# Tuning a minibinder against the ABM domain of a whiE locus protein

The target was the ABM domain of the 42.8 kDa protein in the whiE locus of *Streptomyces coelicolor*.

Target sequence: VRVVLMLDVHDGMQQEFLDAYERIRDRVAAVPGHVSDQLCQSLENPTQWLLTSEWESAAPFLAWVNSDEHLDTVEPLATCVRDTHSLRYSVL

Starting minibinder: GIREKLLKEVRLFAWMIDFISDKGVKSEDYLKRLKESLKFLKENKDFLDEEILKEMKNLAKRKKSLSSEDHSEANKVFKEFKKFAKEQ

Here is the predicted structure of the unmutated complex.
């Protein structure tokens, strides 16, 4: 499963967002079933970011997002962001 | 300070609404946290400055669907948030 999270980061919080991502990335990488992630910033609009991740299947992804650790882990990212939109894809 | 905390709570509330809406995911921790954030905003309404109110009202105007049965409680909290934001 590939998860695509489109993010609109508040003006002036881009470095804080990047720092928050760097602090949590190793913790997320250790979650069972996590394969990889990439953080991208739009070349056309610096407030638009893309966080894409791959998971072995939907089950470990859903277990992670429903865990009691998930919200605490992502809170530092969430406070930098105005708006999000999430898409999920099967990897063929 | 209290002002910074209130602003962060509004942004976290927005994140949780988006996450529930887009992912189709149940999270009792998210529901509990939504209720806590709204309670905190109401208890500290005298500290809601122009910037915080603008963000709250922008969130209240978003078209997000929480209409599944699994999201009915979160939708109630979001409706209460919208009413509160309108009253300020």
């Amino acid at each position: 499963v590939r998860v695509v999270l489109m993010l609109d980061v508040h003006d002036g919080m881009q470095q804080e967002f990047l720092d928050a991502y760097e602090r949590i990335r190793d913790r997320v990488a250790a979650v069972p079933g996590h394969v990889s992630d990439q953080l991208c910033q739009s070349l056309e609009n610096p407030t638009q970011w893309l966080l894409t991740s791959e998971w072995e299947s939907a089950a470990p992804f859903l277990a992670w997002v429903n865990s009691d650790e998930h919200l605490d882990t992502v809170e530092p990212l969430a406070t930098c962001v105005r708006d999000t939109h999430s898409l999920r894809y099967s990897v063929l | 300070g209290i002002r910074e905390k209130l602003l962060k709570e509004v942004r976290l509330f927005a994140w949780m609404i988006d996450f529930i809406s887009d992912k189709g995911v149940k999270s009792e921790d998210y529901l509990k946290r939504l209720k806590e954030s709204l309670k905190f905003l109401k208890e500290n309404k005298d500290f809601l400055d122009e910037e915080i109110l603008k963000e709250m009202k922008n969130l209240a105007k978003r078209k997000k669907s929480l209409s599944s049965e699994d999201h009915s409680e979160a939708n109630k909290v979001f409706k209460e948030f919208k009413k509160f934001a309108k009253e300020q």

All structures and binding outcomes described here were predicted by a computational model, and none was measured.

## 1. K23H

The first candidate carried K23H, at the end of the binder's first helix, and showed a large predicted gain over the starting design. Lys23 had touched and hydrogen-bonded to the target's Ser86. His23 did the same, but also lay against the target's Phe61 and Arg88 and formed a hydrogen bond with the arginine. Nearby, the binder's Phe19 and Ser27 reached target Leu5 and Asn66, respectively.

A mostly neutral ring that can both pack and hydrogen-bond probably suited these aromatic and positively charged neighbours better than lysine did. This candidate became the template, the best design so far and the basis for further mutations.

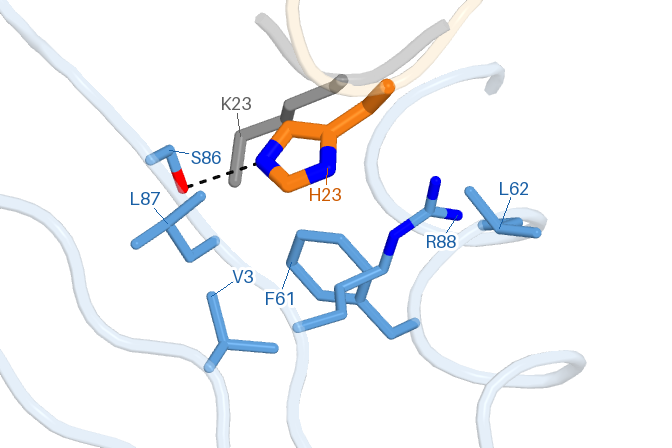
K23H beside target Phe61, Ser86 and Arg88, with the old side chain in gray, the new one in orange and target residues in blue. The close-ups each come from a single predicted structure, whose polar contacts are dashed; the description keeps to bonds found in a majority of the models.

## 2. R33H

In the second helix, R33H caused a large predicted loss. Arg33 had rested on the target's Leu71 and formed a salt bridge with its Glu75. With histidine there, the binder could no longer be placed reliably on the target, so its new contacts were unknown. Histidine probably lacked the reach and charge to pair with the glutamate, and the template kept Arg33.

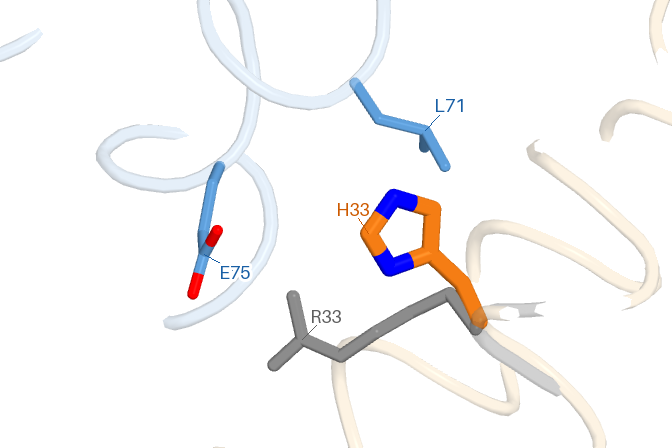
R33H overlaid on the template's pose, with target Leu71 and Glu75.

## 3. W15F

W15F, in the first helix, left predicted binding essentially unchanged. Trp15 had sat against the target's Leu7, Val74, Ala78 and Thr84, and phenylalanine kept the last three while exchanging Leu7 for His70. The smaller aromatic ring seemed able to cover this largely nonpolar patch about as well, but it offered no advantage and was not carried forward.

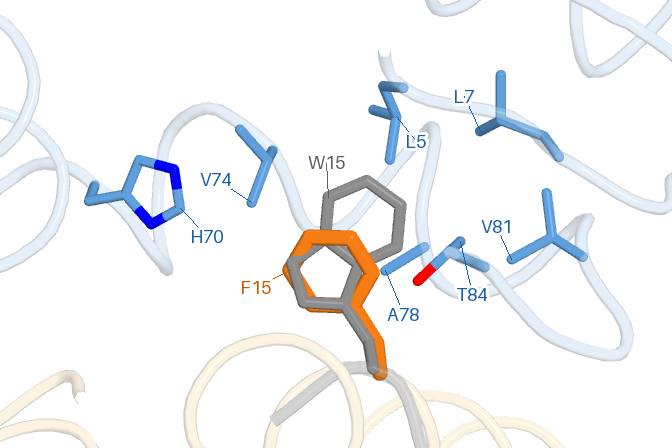
W15F among target Leu7, His70, Val74, Ala78 and Thr84.

## 4. Y30M

A predicted loss followed from Y30M in the second helix. Tyr30 had hydrogen-bonded to the target's His70 and packed against both His70 and Leu71, whereas methionine only grazed Val65 and His70. The flexible chain had neither tyrosine's hydroxyl nor its flat ring, and either absence could have mattered. Tyr30 stayed.

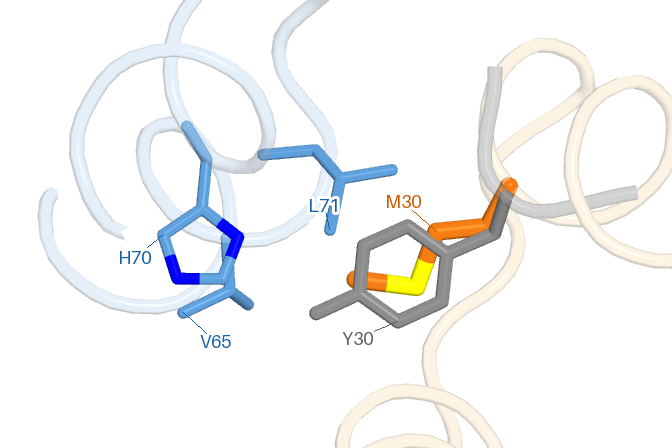
Y30M near target Val65, His70 and Leu71.

## 5. V25K

This candidate placed V25K in the loop after the first helix, at a predicted loss. Val25 had made a nonpolar contact with the target's Val65, but lysine lay against Asn66 instead. The binder's adjacent Lys26 also lost its backbone hydrogen bond to that asparagine. A compact hydrophobic residue may have seated the loop better, and the template retained valine.

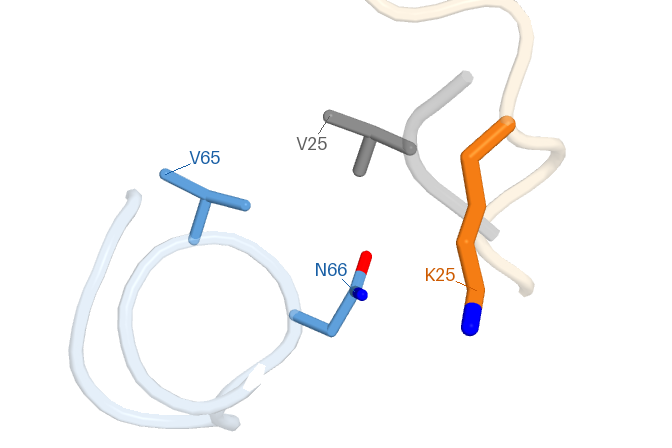
V25K next to target Val65 and Asn66.

## 6. D29V

The second-helix mutation D29V made no appreciable difference to predicted binding. Asp29 had been close to the target's Asp68, another negative charge. Valine removed that pairing and touched both Asp68 and Leu71. Although this looked favorable, the contacts did not explain why no gain followed, and the mutation was set aside.

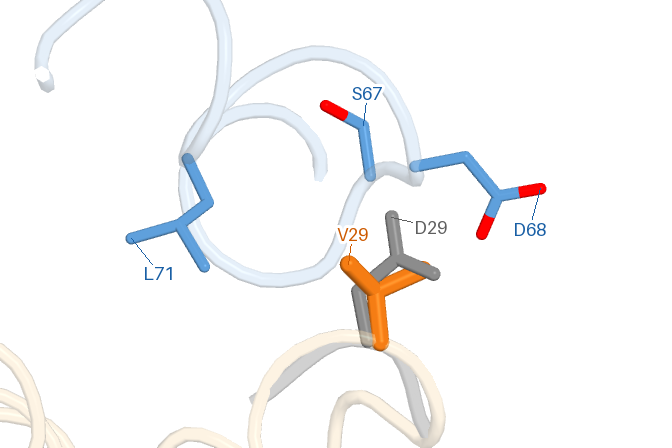
D29V with target Ser67, Asp68 and Leu71.

## 7. D22P

With D22P, late in the first helix, came a large predicted loss. Asp22 had lain against Ser86 on a target strand and hydrogen-bonded to its backbone. Pro22 instead made a hydrogen bond through its own backbone to target Arg88. The binder's Trp15 also lost contact with target Leu7 and Thr84, and its Asp18 lost a hydrogen bond to Thr84.

Proline lacks the amide hydrogen that a helix relies on, so it may have distorted this segment as well as removing the aspartate's bond. The template was unchanged.

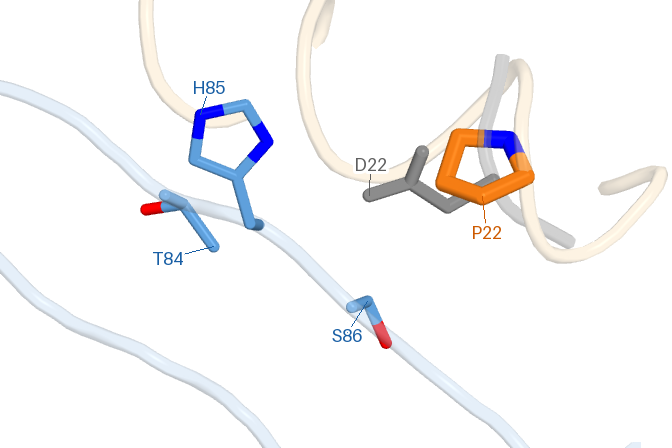
D22P alongside target Thr84, His85 and Ser86.

## 8. D29M

D29M produced neither a predicted gain nor a loss. Methionine relieved the like-charge pairing with the target's Asp68 but only brushed that residue. Together with the valine result, this suggested that the repulsion cost little, and Asp29 remained.

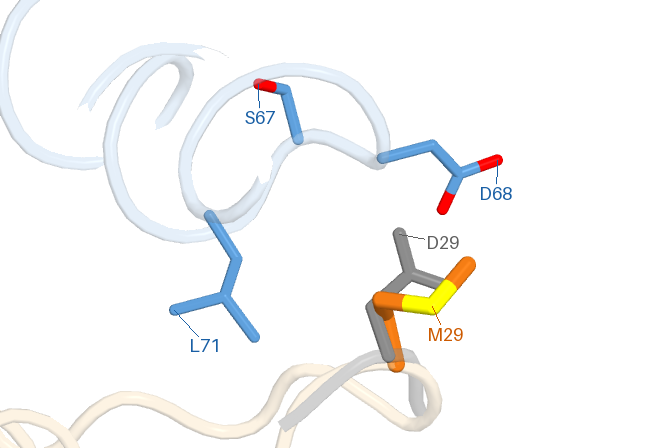
D29M near target Ser67, Asp68 and Leu71.

## 9. H23A

Shortening the side chain with H23A led to a predicted loss. Histidine's packing against target Phe61 and its hydrogen bonds to Ser86 and Arg88 disappeared, leaving alanine in faint contact with Leu62, Ser86 and Arg88. This implied that histidine contributed through its own interactions, beyond simply removing lysine's charge. His23 was kept.

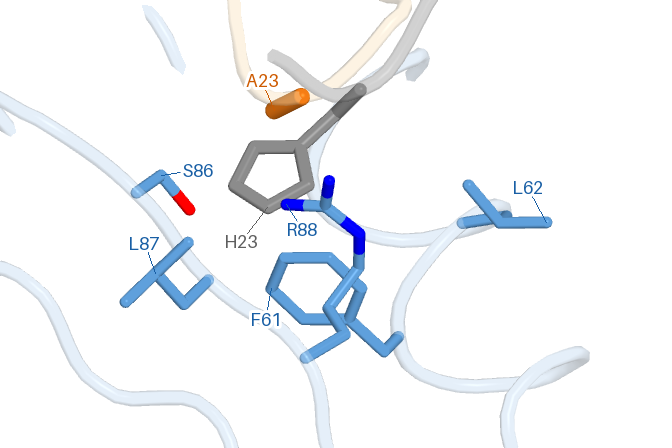
H23A facing target Phe61, Leu62, Ser86 and Arg88.

## 10. S37I

The candidate bearing S37I in the second helix was predicted to bind about as well as the template. Neither serine nor isoleucine made a consistent contact with the target, so the added hydrophobic surface presumably had nothing to engage there. It was not adopted.

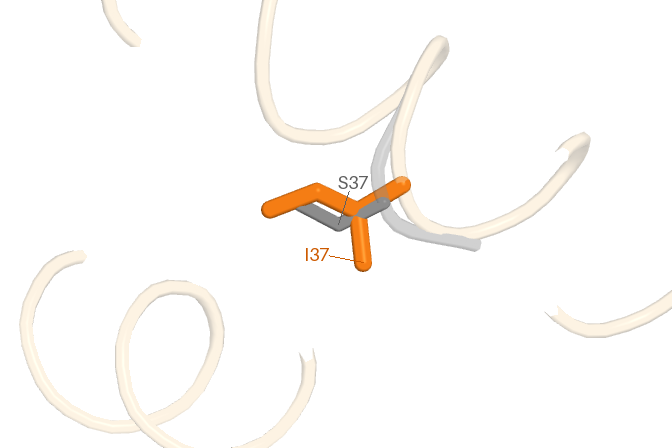
S37I, with no target residue close enough to be drawn.

## 11. D22Q

D22Q resulted in a predicted loss. Glutamine preserved aspartate's contacts with target Ser86, added packing and a hydrogen bond with His85, and bonded through its backbone to Arg88. Elsewhere, the binder's Arg11 lost its hydrogen bond to the backbone of target Thr79, and its Asp18 came close to the like-charged target Asp83.

The local contacts did not account for the result, though the changes farther along the helix may have outweighed them. The template kept Asp22.

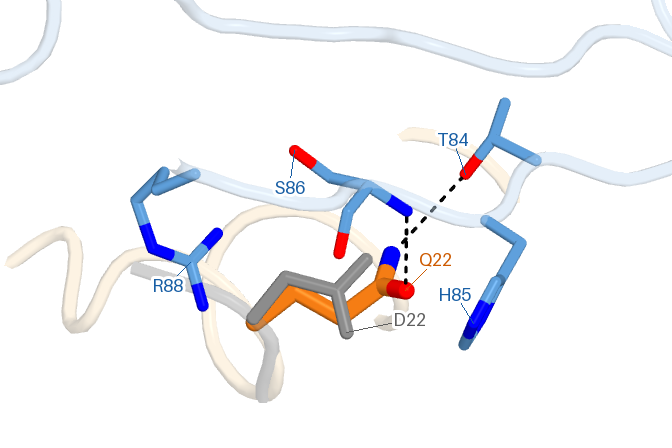
D22Q beside target His85, Ser86 and Arg88.

## 12. R11K

In the first helix, R11K gave a predicted loss. Arg11 had packed against the target's His10, Thr79 and Val81 and hydrogen-bonded to the Thr79 backbone. Lysine retained only the packing with His10 and Thr79. Since both residues are positive, the extent of contact probably made the difference. This candidate was dropped.

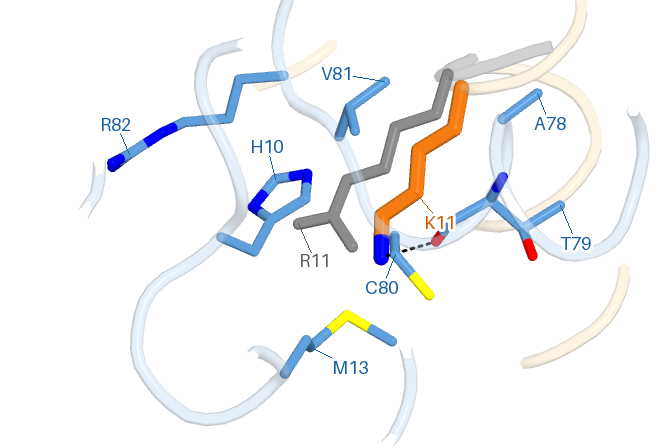
R11K with target His10, Thr79 and Val81.

## 13. D18R

Reversing a charge in the first helix with D18R left predicted binding about level. Asp18 had hydrogen-bonded to both the side chain and the backbone of target Thr84. Arginine gave up those bonds, still touched Thr84, and formed a salt bridge with target Asp83. Meanwhile, the binder's Arg62 lost its own bridge to Asp83 and its hydrogen bond to the backbone of target Arg82. One set of polar contacts had apparently replaced another, and Asp18 stayed.

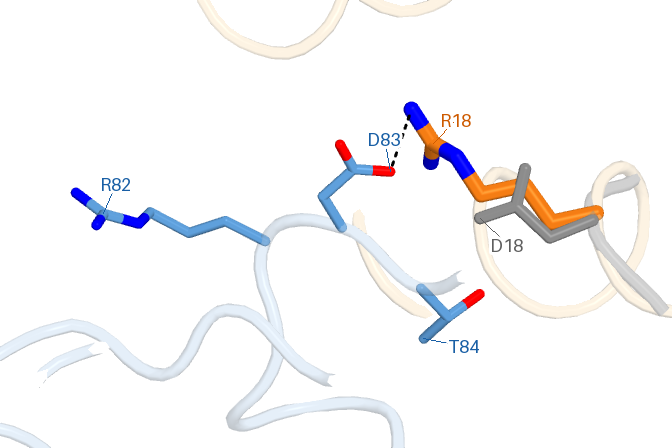
D18R next to target Arg82, Asp83 and Thr84.

## 14. D29R

The prediction for D29R was neutral. Where aspartate had sat near the target's Asp68, arginine touched Leu71 and formed a salt bridge with Asp72. Salt bridges exposed to water often add little, which may have applied here. Three different replacements had now made no real difference at this position, and the template stood.

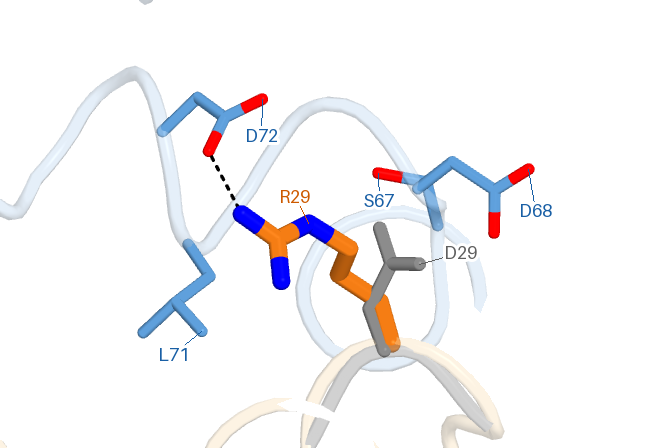
D29R near target Asp68, Leu71 and Asp72.

## 15. Y30I

Y30I brought a predicted loss. Isoleucine made no lasting contact with the target, forfeiting tyrosine's interactions with His70 and Leu71. The binder's Phe19 and Val25 also lost contact with target Leu5 and Val65, respectively. As with methionine, hydrophobicity alone seemed a poor substitute for a ring bearing a hydroxyl, so Tyr30 was retained.

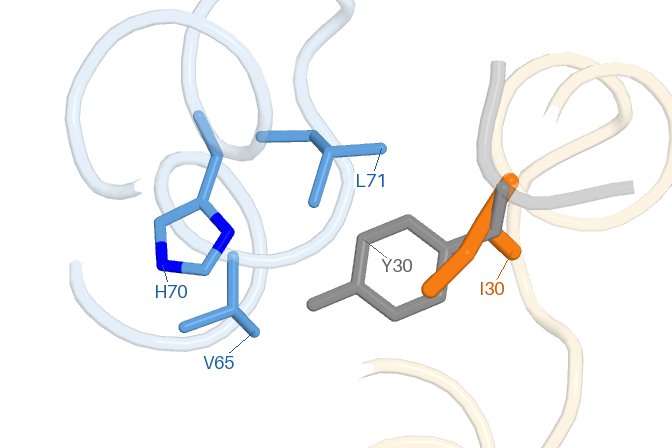
Y30I with target Val65, His70 and Leu71.

## 16. R11F

The mutation R11F yielded a predicted gain. Phenylalanine gave up arginine's hydrogen bond to the target's Thr79 backbone, but kept the packing with His10, Thr79 and Val81 and extended it to Met13, Cys80 and Arg82. The binder's Lys8 also reached target Met13 and formed a salt bridge with Glu16. In exchange, the binder's Trp15 lost contact with target Leu7 and Thr84, its Asp18 lost one hydrogen bond to Thr84, and its Glu4 came near the like-charged Glu16.

A broad ring probably filled this partly nonpolar site more fully, consistent with the loss seen when lysine covered less of it. This candidate became the template, carrying both K23H and R11F.

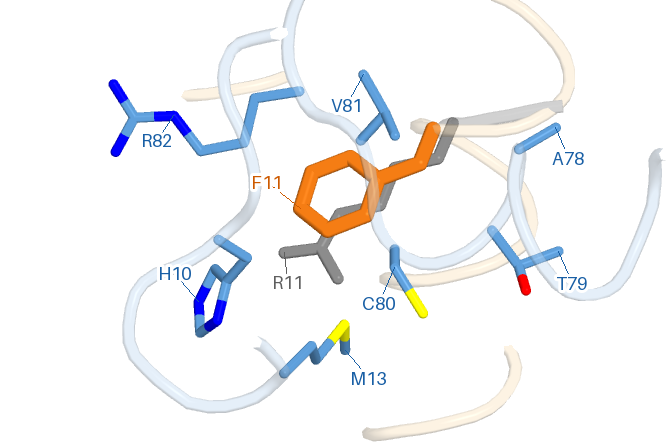
R11F among target His10, Met13, Thr79, Cys80, Val81 and Arg82.

## 17. W15F

Tried on the new template, W15F again showed no clear predicted change. Trp15 now lay against the target's Val74, Ala78 and Val81, and phenylalanine held the first two while trading Val81 for His70. Either aromatic residue appeared adequate in both backgrounds, and tryptophan was left in place.

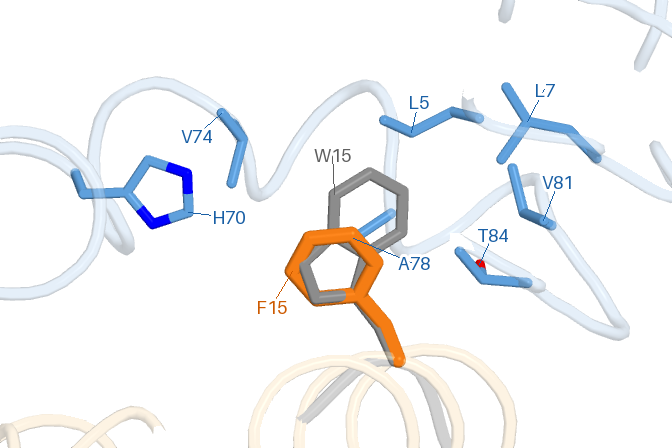
W15F beside target His70, Val74, Ala78 and Val81.

## 18. W15I

For W15I, the outcome was a predicted loss. Isoleucine kept tryptophan's contacts with target Ala78 and Val81 and added Asp83 and Thr84, but no longer reached Val74. Packing was also lost between binder Phe19 and target Val65, and between binder Tyr30 and target His70, as was the salt bridge from binder Glu55 to target Arg82.

Both aromatic residues had reached Val74, which suggested that a short, branched side chain could not span the patch in the same way. The template kept Trp15.

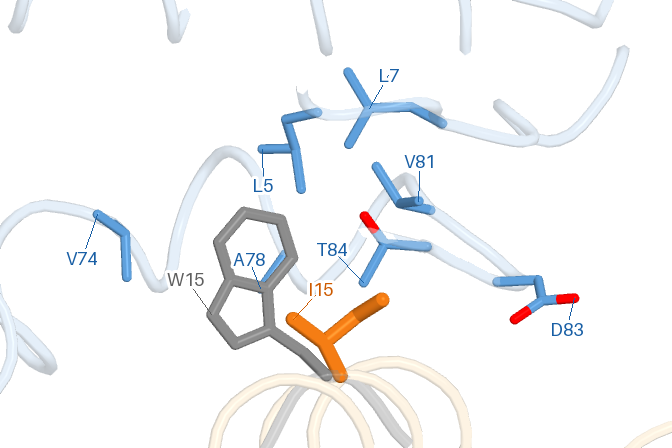
W15I with target Val74, Ala78, Val81, Asp83 and Thr84.

## The final design

The best design overall was candidate 16, which combined K23H and R11F. It showed a large predicted gain over the starting minibinder, and its interface was modelled with confidence.

Final sequence: GIREKLLKEVFLFAWMIDFISDHGVKSEDYLKRLKESLKFLKENKDFLDEEILKEMKNLAKRKKSLSSEDHSEANKVFKEFKKFAKEQ

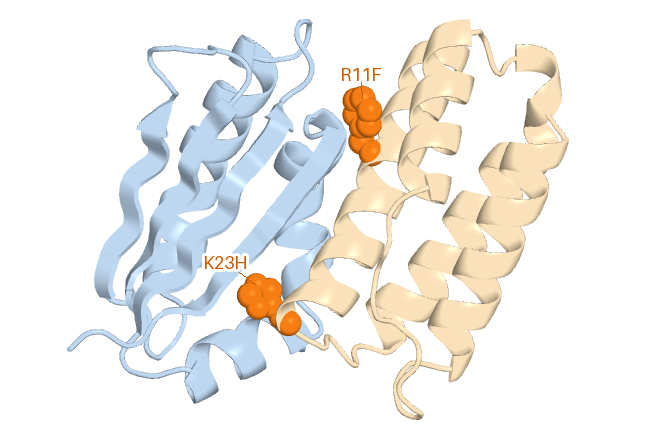
The final complex, with the target in pale blue, the binder in pale orange and the side chains introduced by R11F and K23H as orange spheres.

## What the target wants from a binder

The predictions favored rings along the binder's first helix. Position 11 did best with phenylalanine against the target's His10, Met13 and Thr79 through Arg82. Position 15 accepted either tryptophan or phenylalanine over target Val74 and Ala78. Position 23 preferred histidine, which packed against target Phe61 while hydrogen-bonding to Ser86 and Arg88. The binder's Leu12, Met16 and Phe19 also lined the interface but were never varied.

Around these, the predictions favored aspartate at 22 for the target's Ser86 backbone, a compact nonpolar valine at 25 for its Val65, tyrosine at 30 for its His70 and Leu71, and a long, positive arginine at 33 for its Glu75. Binder positions 18, 29 and 37 tolerated the replacements tried without benefiting from them.

The mutations most clearly to avoid were proline at 22 and histidine at 33, which gave large predicted losses. Lysine at 11 or 25, isoleucine at 15, glutamine at 22, alanine at 23, and methionine or isoleucine at 30 were also disfavored. Extra contacts alone did not ensure a predicted gain: both gains came where a ring replaced a flexible, positive side chain and touched more of the target.